Scientist: The target is a Cellvibrio protein containing a regulator of ribonuclease activity B domain. Where is the nanobody modelled to sit?

Colleague: Against a helix and the edge of a beta sheet, with acidic loops nearby. All structures and binding outcomes here are computed predictions rather than measurements.

Scientist: The target sequence is: MEFPNDDDGGLLQMLHEHGIDLTAPMDLEFGVHCPDEATALQIETALQAAGYKAHALYDEGDLEEGEVMTAENEESWPFWAVVVFINMVPEYHEIQRIQAHLNELAGPLGGKSDGWGAVIE

The starting nanobody is: QVQLQESGGGLVQAGGSLRLSCAASGFTISIYLMGWYRQAPGKEREFVAAIIKGSSRAYADSVKGRFTISRDNAKNTVYLQMNSLKPEDTAVYYCAARDLKDWDSPDYWGQGTQVTVSS

This is the structural model for those sequences.
């Protein structure tokens, strides 16, 4: 089974190779990156109003001891996020649709859809 | 030459934390599927975590909520933050990379770093 050669397709391919039944529902997490706590709480509320199981959280990041925030290490900075939990069949186009919908709802508030994740077992 | 070099392993008490690093050379990690695997004595190598371009990630059920995979493209390095460590996490941890443009080519593997969690 082959998937499109992009981020979502690559993760689905990896799940398939590890024996995950991609035709059955599984628990997925979709992330929304937020610029600050106030925005995360607004986005949490907006996503909950839209029917999502959404929770704001603070990610402490991955900076090394003694390291300061710079433009070059931005991926390691602490940040606020909203995580959306969905039990669904992990179908490529539906995953794409959900990420787009999260961007539609969060974008005006300053948030951005930030990928998705799965648990293998 | 393509190389993956793990570091950050060691001995830690149960409940403690360790942060593993995987420095890559000879390729740019931003377009690879990067992953961590582990192998305990007498057991088969098992999946721990993977990260793909952007923030899409996967975790083994046994580590979900305790381990976080991340990357720093500027340093060409992937990390595994391991919190709430248990004796069952004792293993050699390997970094692996898969070229998304050539899924038939062999994965690249590091040499491994030992993590030992004492009770």

Numbering runs sequentially along each chain, without an antibody scheme. Each design builds on the best so far, the incumbent. What do L33K, I52E, G54K and L100V do to affinity?

Colleague: They lower predicted affinity sharply. In the incumbent, L33 in CDR1 rests on target M14, and I52 in CDR2 on target D7, G10 and L11. Binder G54 and L100 only graze the target. The variant has no reliable placement, but charges probably suit this largely nonpolar helix face poorly, especially a glutamate beside target D7.

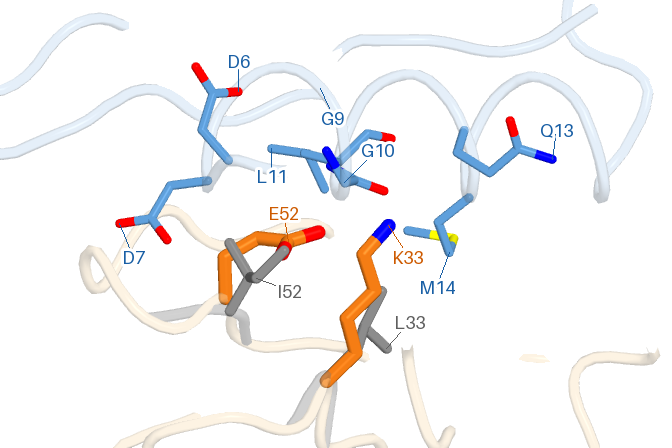
I52E and L33K overlaid on the incumbent's pose, with old side chains gray, new ones orange and target residues, including D7, L11 and M14, blue. These views use one predicted model apiece and draw its polar contacts as dashes; the discussion ignores those that don't recur across predictions.

Scientist: Do L33V, I52D, R57T and W103P strengthen the binder's hold?

Colleague: No, predicted binding gets much weaker. Besides altering the same helix contacts, this design replaces CDR2's R57, whose backbone pairs with target W116 and A118, and CDR3's W103, which lies against target G10 and Q13. Acid at position 52 is again a suspect, but the pose is uncertain and no change is isolated.

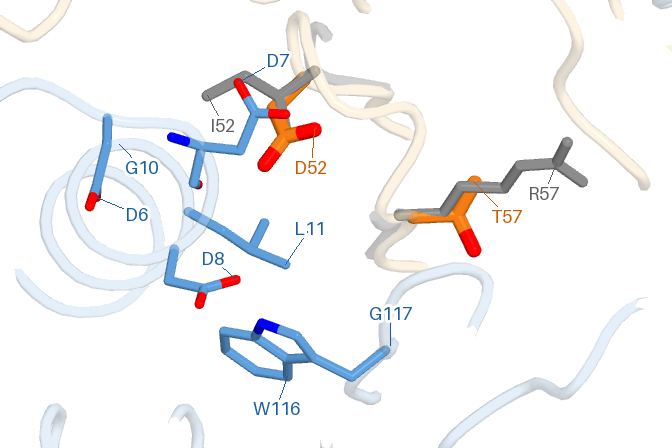
I52D and R57T overlaid on the incumbent's pose, near target D7, L11 and W116.

Scientist: How does I52D with S56G look for binding?

Colleague: Very poor; predicted binding deteriorates greatly, leaving no dependable pose. Glycine lacks the hydroxyl that binder S56 offers the backbone of target W116. Aspartate at 52 plausibly both sacrifices nonpolar packing and repels target D7.

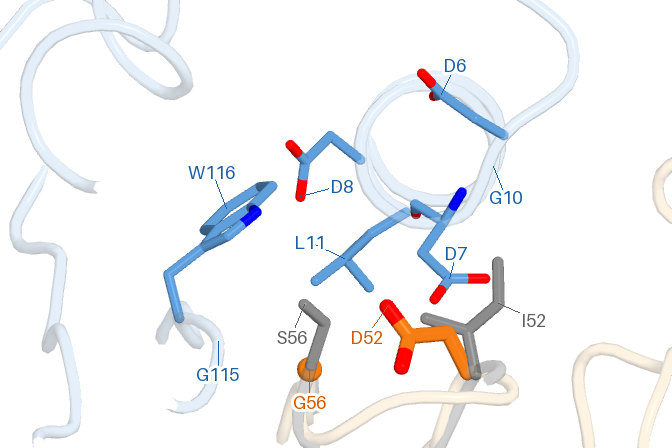
I52D and S56G with target D7, L11 and W116.

Scientist: Is the L33Y and S55V design predicted to bind less well than the incumbent?

Colleague: Yes, weaker binding is predicted. Binder S55 touches and hydrogen-bonds to target D114, a bond valine's side chain cannot make. Tyrosine may also be too bulky against target M14. Without a trustworthy pose, either could be responsible.

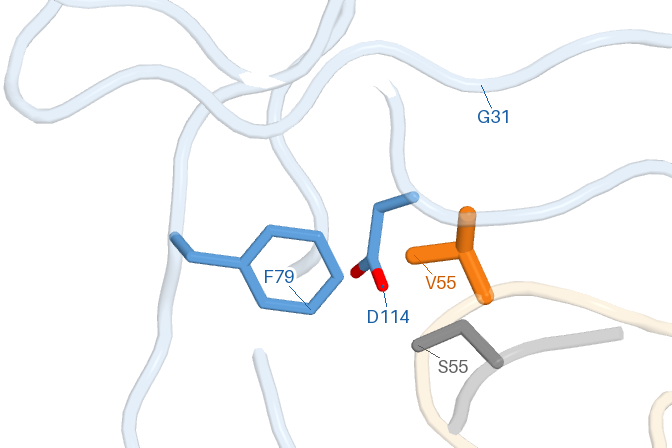
S55V with target G31, F79 and D114.

Scientist: What does R98N alone do to affinity?

Colleague: It lowers predicted affinity. R98, in CDR3, forms a salt bridge with E17 on the target helix. The variant cannot be placed reliably, but asparagine is shorter and neutral, so losing that charge pair is the likely cost.

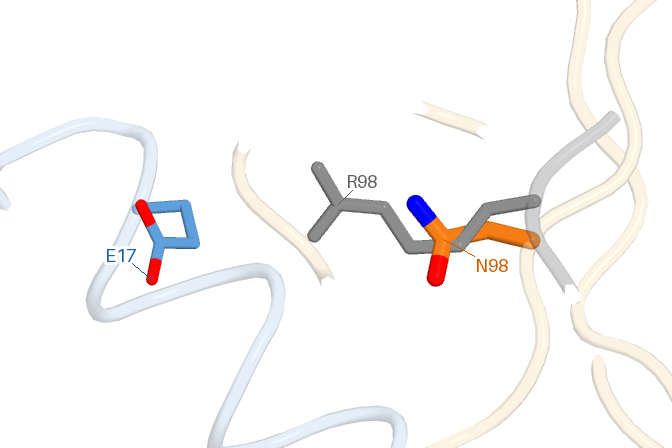
R98N with target E17.

Scientist: Do S56G and R57T strengthen the hold?

Colleague: No, predicted binding stays roughly where it was, and the start remains the incumbent. Binder G56 gives up the serine's hydrogen bond and just brushes target L11 and W116. Binder T57 keeps the backbone bonds to target W116 and A118. That suggests the main-chain pairing matters more here than either original side chain.

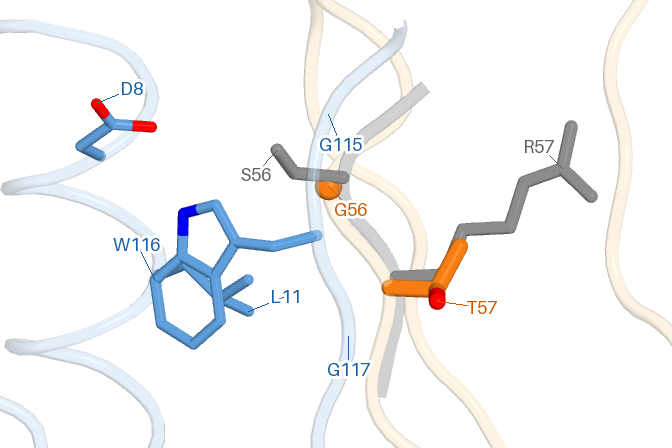
R57T and S56G with target L11, W116 and G117.

Scientist: How do I52S, K53S, S56M and A58W look?

Colleague: Poor; modelled binding deteriorates, with no settled pose. The serines shorten binder I52 and K53, which both lean on target D7. Binder A58, also in CDR2, lightly touches a nonpolar patch of target L11, M14, L15, A118 and I120. Lost helix packing could explain the drop, as could crowding by methionine or tryptophan.

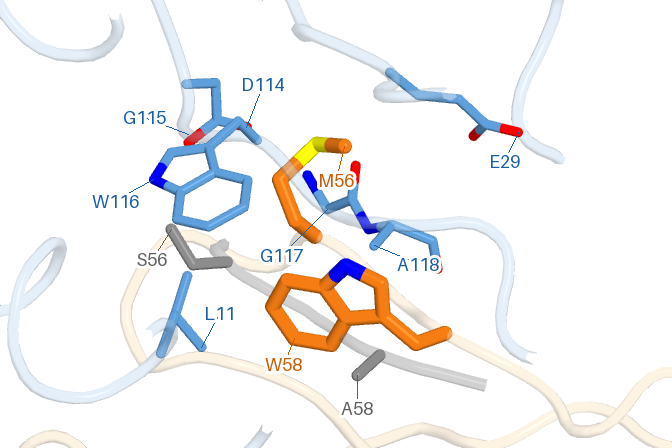
S56M and A58W with target L11, W116 and A118.

Scientist: Would a design with only A58F be expected to bind less well?

Colleague: Yes, weaker binding is expected. Phenylalanine is nonpolar like the patch that alanine scarcely reaches, but its rigid ring may not fit between the target's helix and strand. No reliable pose is available to confirm that.

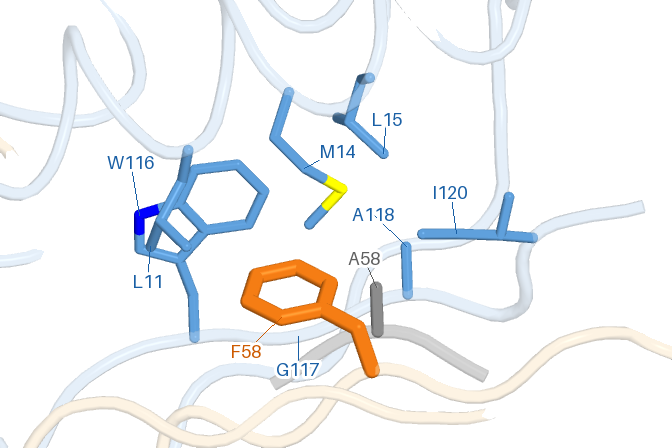
A58F with target L11, M14, L15, A118 and I120.

Scientist: What do S56R and R98Y do to affinity?

Colleague: They lower it in the prediction. Tyrosine cannot keep the salt bridge to target E17, and a long arginine replaces the small serine beside target W116. Both could hurt, though the new contacts are uncertain.

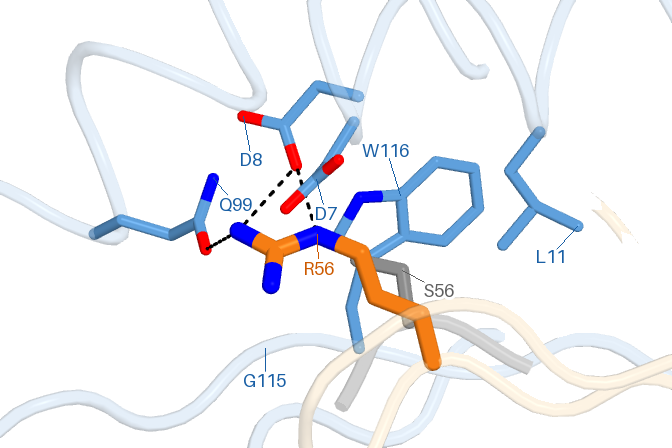
S56R with target D7, D8, L11 and W116.

Scientist: Do L100V and W103P strengthen the hold?

Colleague: Yes, they greatly strengthen predicted binding, and this design becomes the incumbent. Before, binder L100 skimmed target N5 while W103 covered target G10 and Q13. Now V100 sits on target G10 and P103 on target N5, while binder I52 loses its contact with that glycine. The smaller residues, with proline's stiffness, may seat CDR3 better at the start of the helix, but credit belongs to the pair. Each appears in an earlier losing design, so a losing combination does not condemn all its parts.

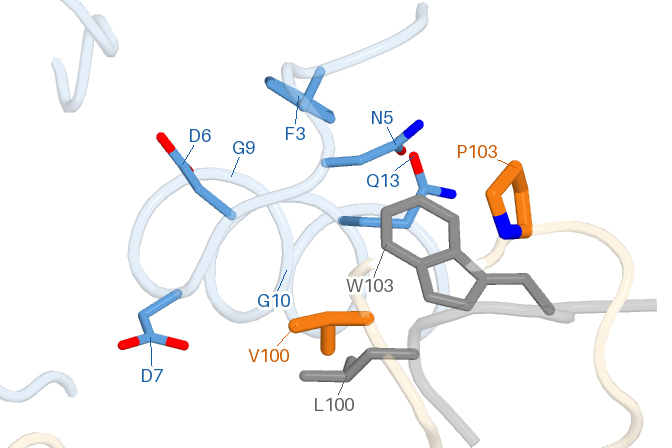
W103P and L100V with target N5, G10 and Q13.

Scientist: How do I52R, S56Y, R57M and A58W look on that background?

Colleague: Very poor; computed binding falls steeply, and no convincing pose emerges. The incumbent's CDR2 lies close against target D7, L11 and the edge strand. Larger side chains at 52, 56 and 58 may together push it out of backbone-pairing range.

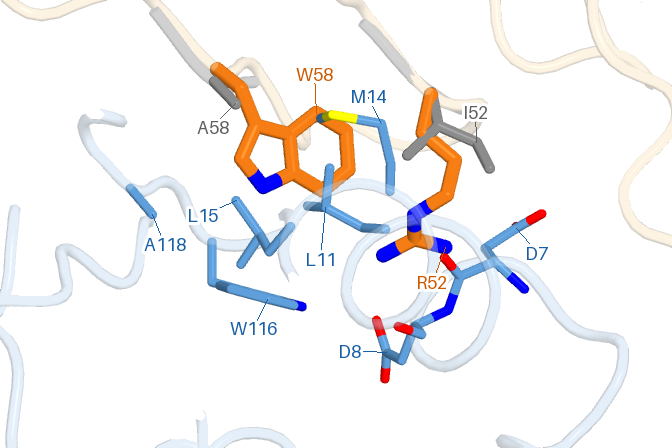
A58W and I52R overlaid on the incumbent's pose, near target D7, L11 and M14.

Scientist: Is a design with only S56Q predicted to bind less well?

Colleague: Yes, much weaker binding is predicted. Glutamine trades serine's bond to the backbone of target W116 for one to target D8, and presses against target D7, L11, G115 and W116. Those added contacts do not explain the loss. Since glycine is tolerated alongside R57T, the position may simply need to stay small.

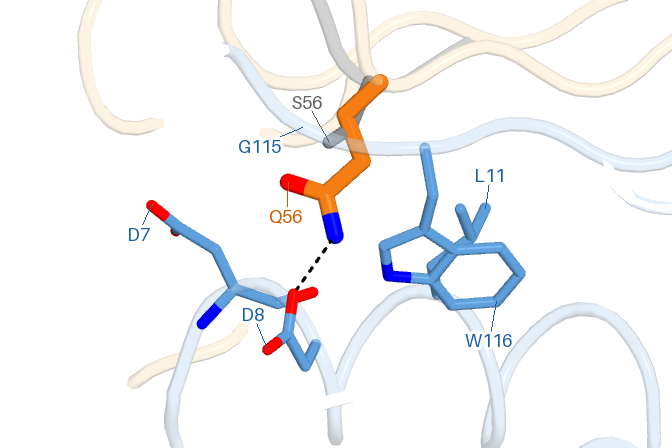
S56Q with target D7, D8, L11, G115 and W116.

Scientist: What do A58Y, Y59W, K101L and P103N do to affinity?

Colleague: They cut predicted affinity severely. In the incumbent, Y59 pairs its backbone with target A118 and I120, K101 grazes target N5, D6 and D7, and P103 rests on target N5. Another ring at 58 is a plausible culprit, but with the pose unresolved, the other changes cannot be cleared.

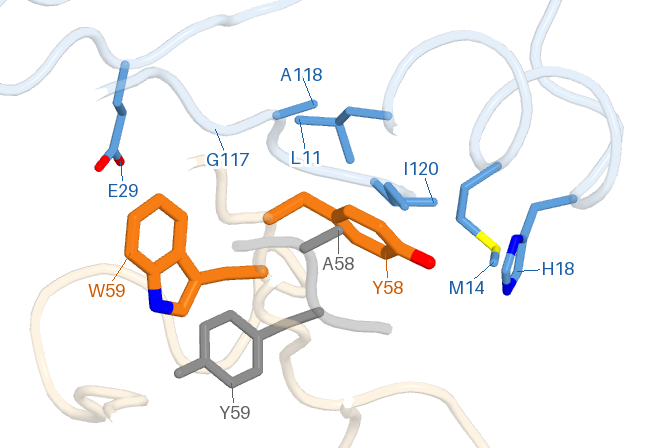
Y59W and A58Y with target M14, E29, A118 and I120.

Scientist: Does A58L strengthen the hold?

Colleague: Yes, it strengthens predicted binding and is carried forward. Where alanine hardly reaches, leucine nestles against target L11, M14, L15, A118 and I120. Binder S55 also gains a backbone hydrogen bond with target D114. Leucine seems large enough to fill the pocket, yet adaptable enough to fit where aromatic rings may not.

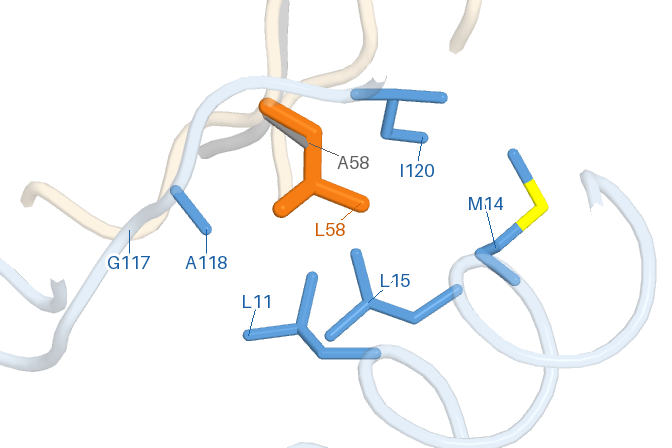
A58L with target L11, M14, L15, A118 and I120.

Scientist: How do G54R, R57I, D99N and K101Y look?

Colleague: Promising: predicted binding improves, making this the incumbent. Binder G54 only brushes target D114, whereas R54 lies against target H33 and F79 and hydrogen-bonds to the histidine. Binder Y101 replaces lysine's glancing contacts by resting on target D6 and hydrogen-bonding to target D7. Binder I57 keeps the backbone bond to target A118, and position 99 has no lasting contact before or after. Target W116 now bonds with the backbone of binder S55 instead of with binder S56. Positions 54 and 101 look the likeliest contributors, though neither is isolated.

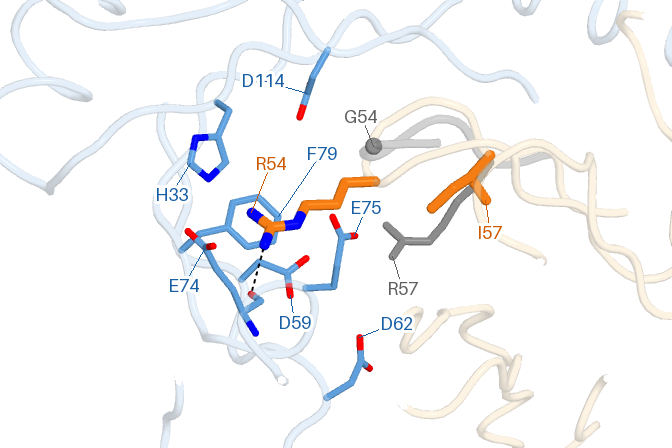
G54R and R57I with target H33, F79 and D114.

Scientist: Would R54T, Y59R, R98Y and Y101F be expected to weaken binding?

Colleague: Yes, far weaker binding is expected. Binder T54 loses target H33, and F101, lacking a hydroxyl, loses the bond to target D7 and shifts to target N5. Binder Y98 exchanges the salt bridge with target E17 for contact with target M14, which binder F47 no longer touches. Binder R59 keeps its backbone pairing and forms a salt bridge with target E29, but binder K64 loses its own bridge there. These new contacts seem mostly to displace existing ones.

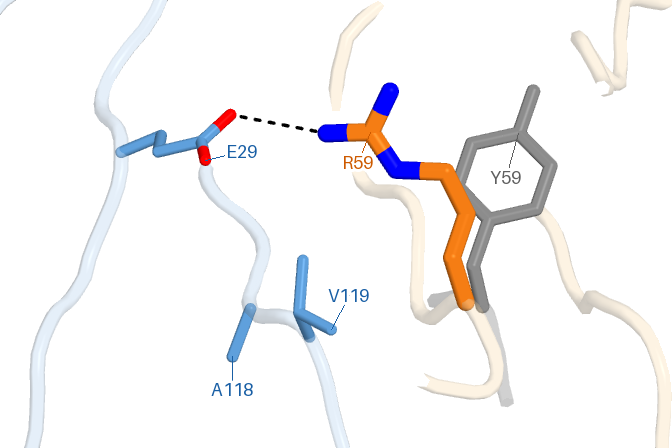
Y59R with target E29, A118 and V119.

Scientist: What do R54F, Y59H, V100Y and P103Q do to affinity?

Colleague: They lower predicted affinity greatly, so the incumbent stays. Phenylalanine cannot reproduce arginine's hydrogen bond to target H33, and the CDR3 changes replace the compact pair on target G10 and N5. Histidine could in principle keep the backbone pairing at 59. With no credible pose, the cause remains open.

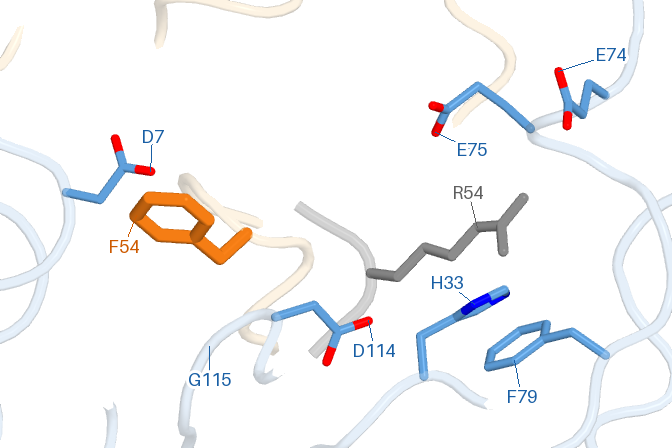
R54F overlaid on the incumbent's pose, near target H33, F79 and D114.

Scientist: Which design ranks best overall?

Colleague: The one carrying G54R, R57I, A58L, D99N, L100V, K101Y and W103P. It is predicted to bind far better than the start, and its interface is modelled with confidence.

Its sequence is: QVQLQESGGGLVQAGGSLRLSCAASGFTISIYLMGWYRQAPGKEREFVAAIIKRSSILYADSVKGRFTISRDNAKNTVYLQMNSLKPEDTAVYYCAARNVYDPDSPDYWGQGTQVTVSS

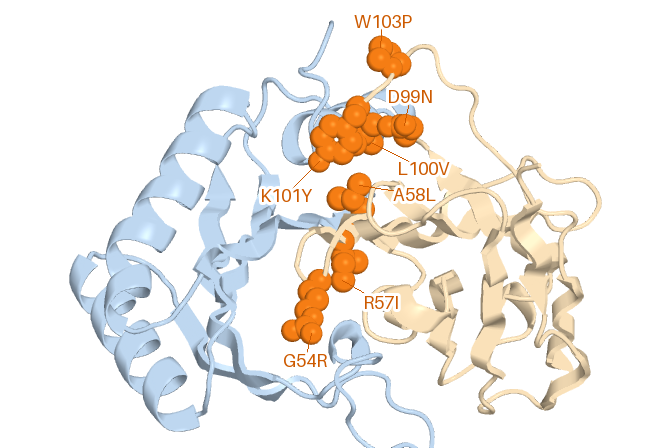
The whole final complex, with the target pale blue, the binder pale orange and side chains that differ from the start as orange spheres.

Scientist: So what does this target want from a binder?

Colleague: The predictions favor backbone pairing along the target strand from W116 to I120, through binder positions 55, 57, 59 and 61. The side chain at 57 can vary, while 56 does best small. They favor aliphatic residues against the helix: leucine at 58 most clearly, and probably L33 and I52. In CDR3, they favor compact V100 and P103 together, and R98 opposite target E17.

Around that core, the best model has binder R54, S55 and Y101 hydrogen-bonding to target H33, D114 and D7 respectively, and binder K53 pairing with target D7. The framework, never varied, adds Y37 and F47 against target H18, K64 opposite target E29, and K75 opposite target E64 and E67.

The predictions disfavor aromatic rings at 58, glutamine at 56 and losing the arginine at 98. Charged or polar residues at 52 and other large residues at 56 also fare badly, though that evidence comes only from combined changes.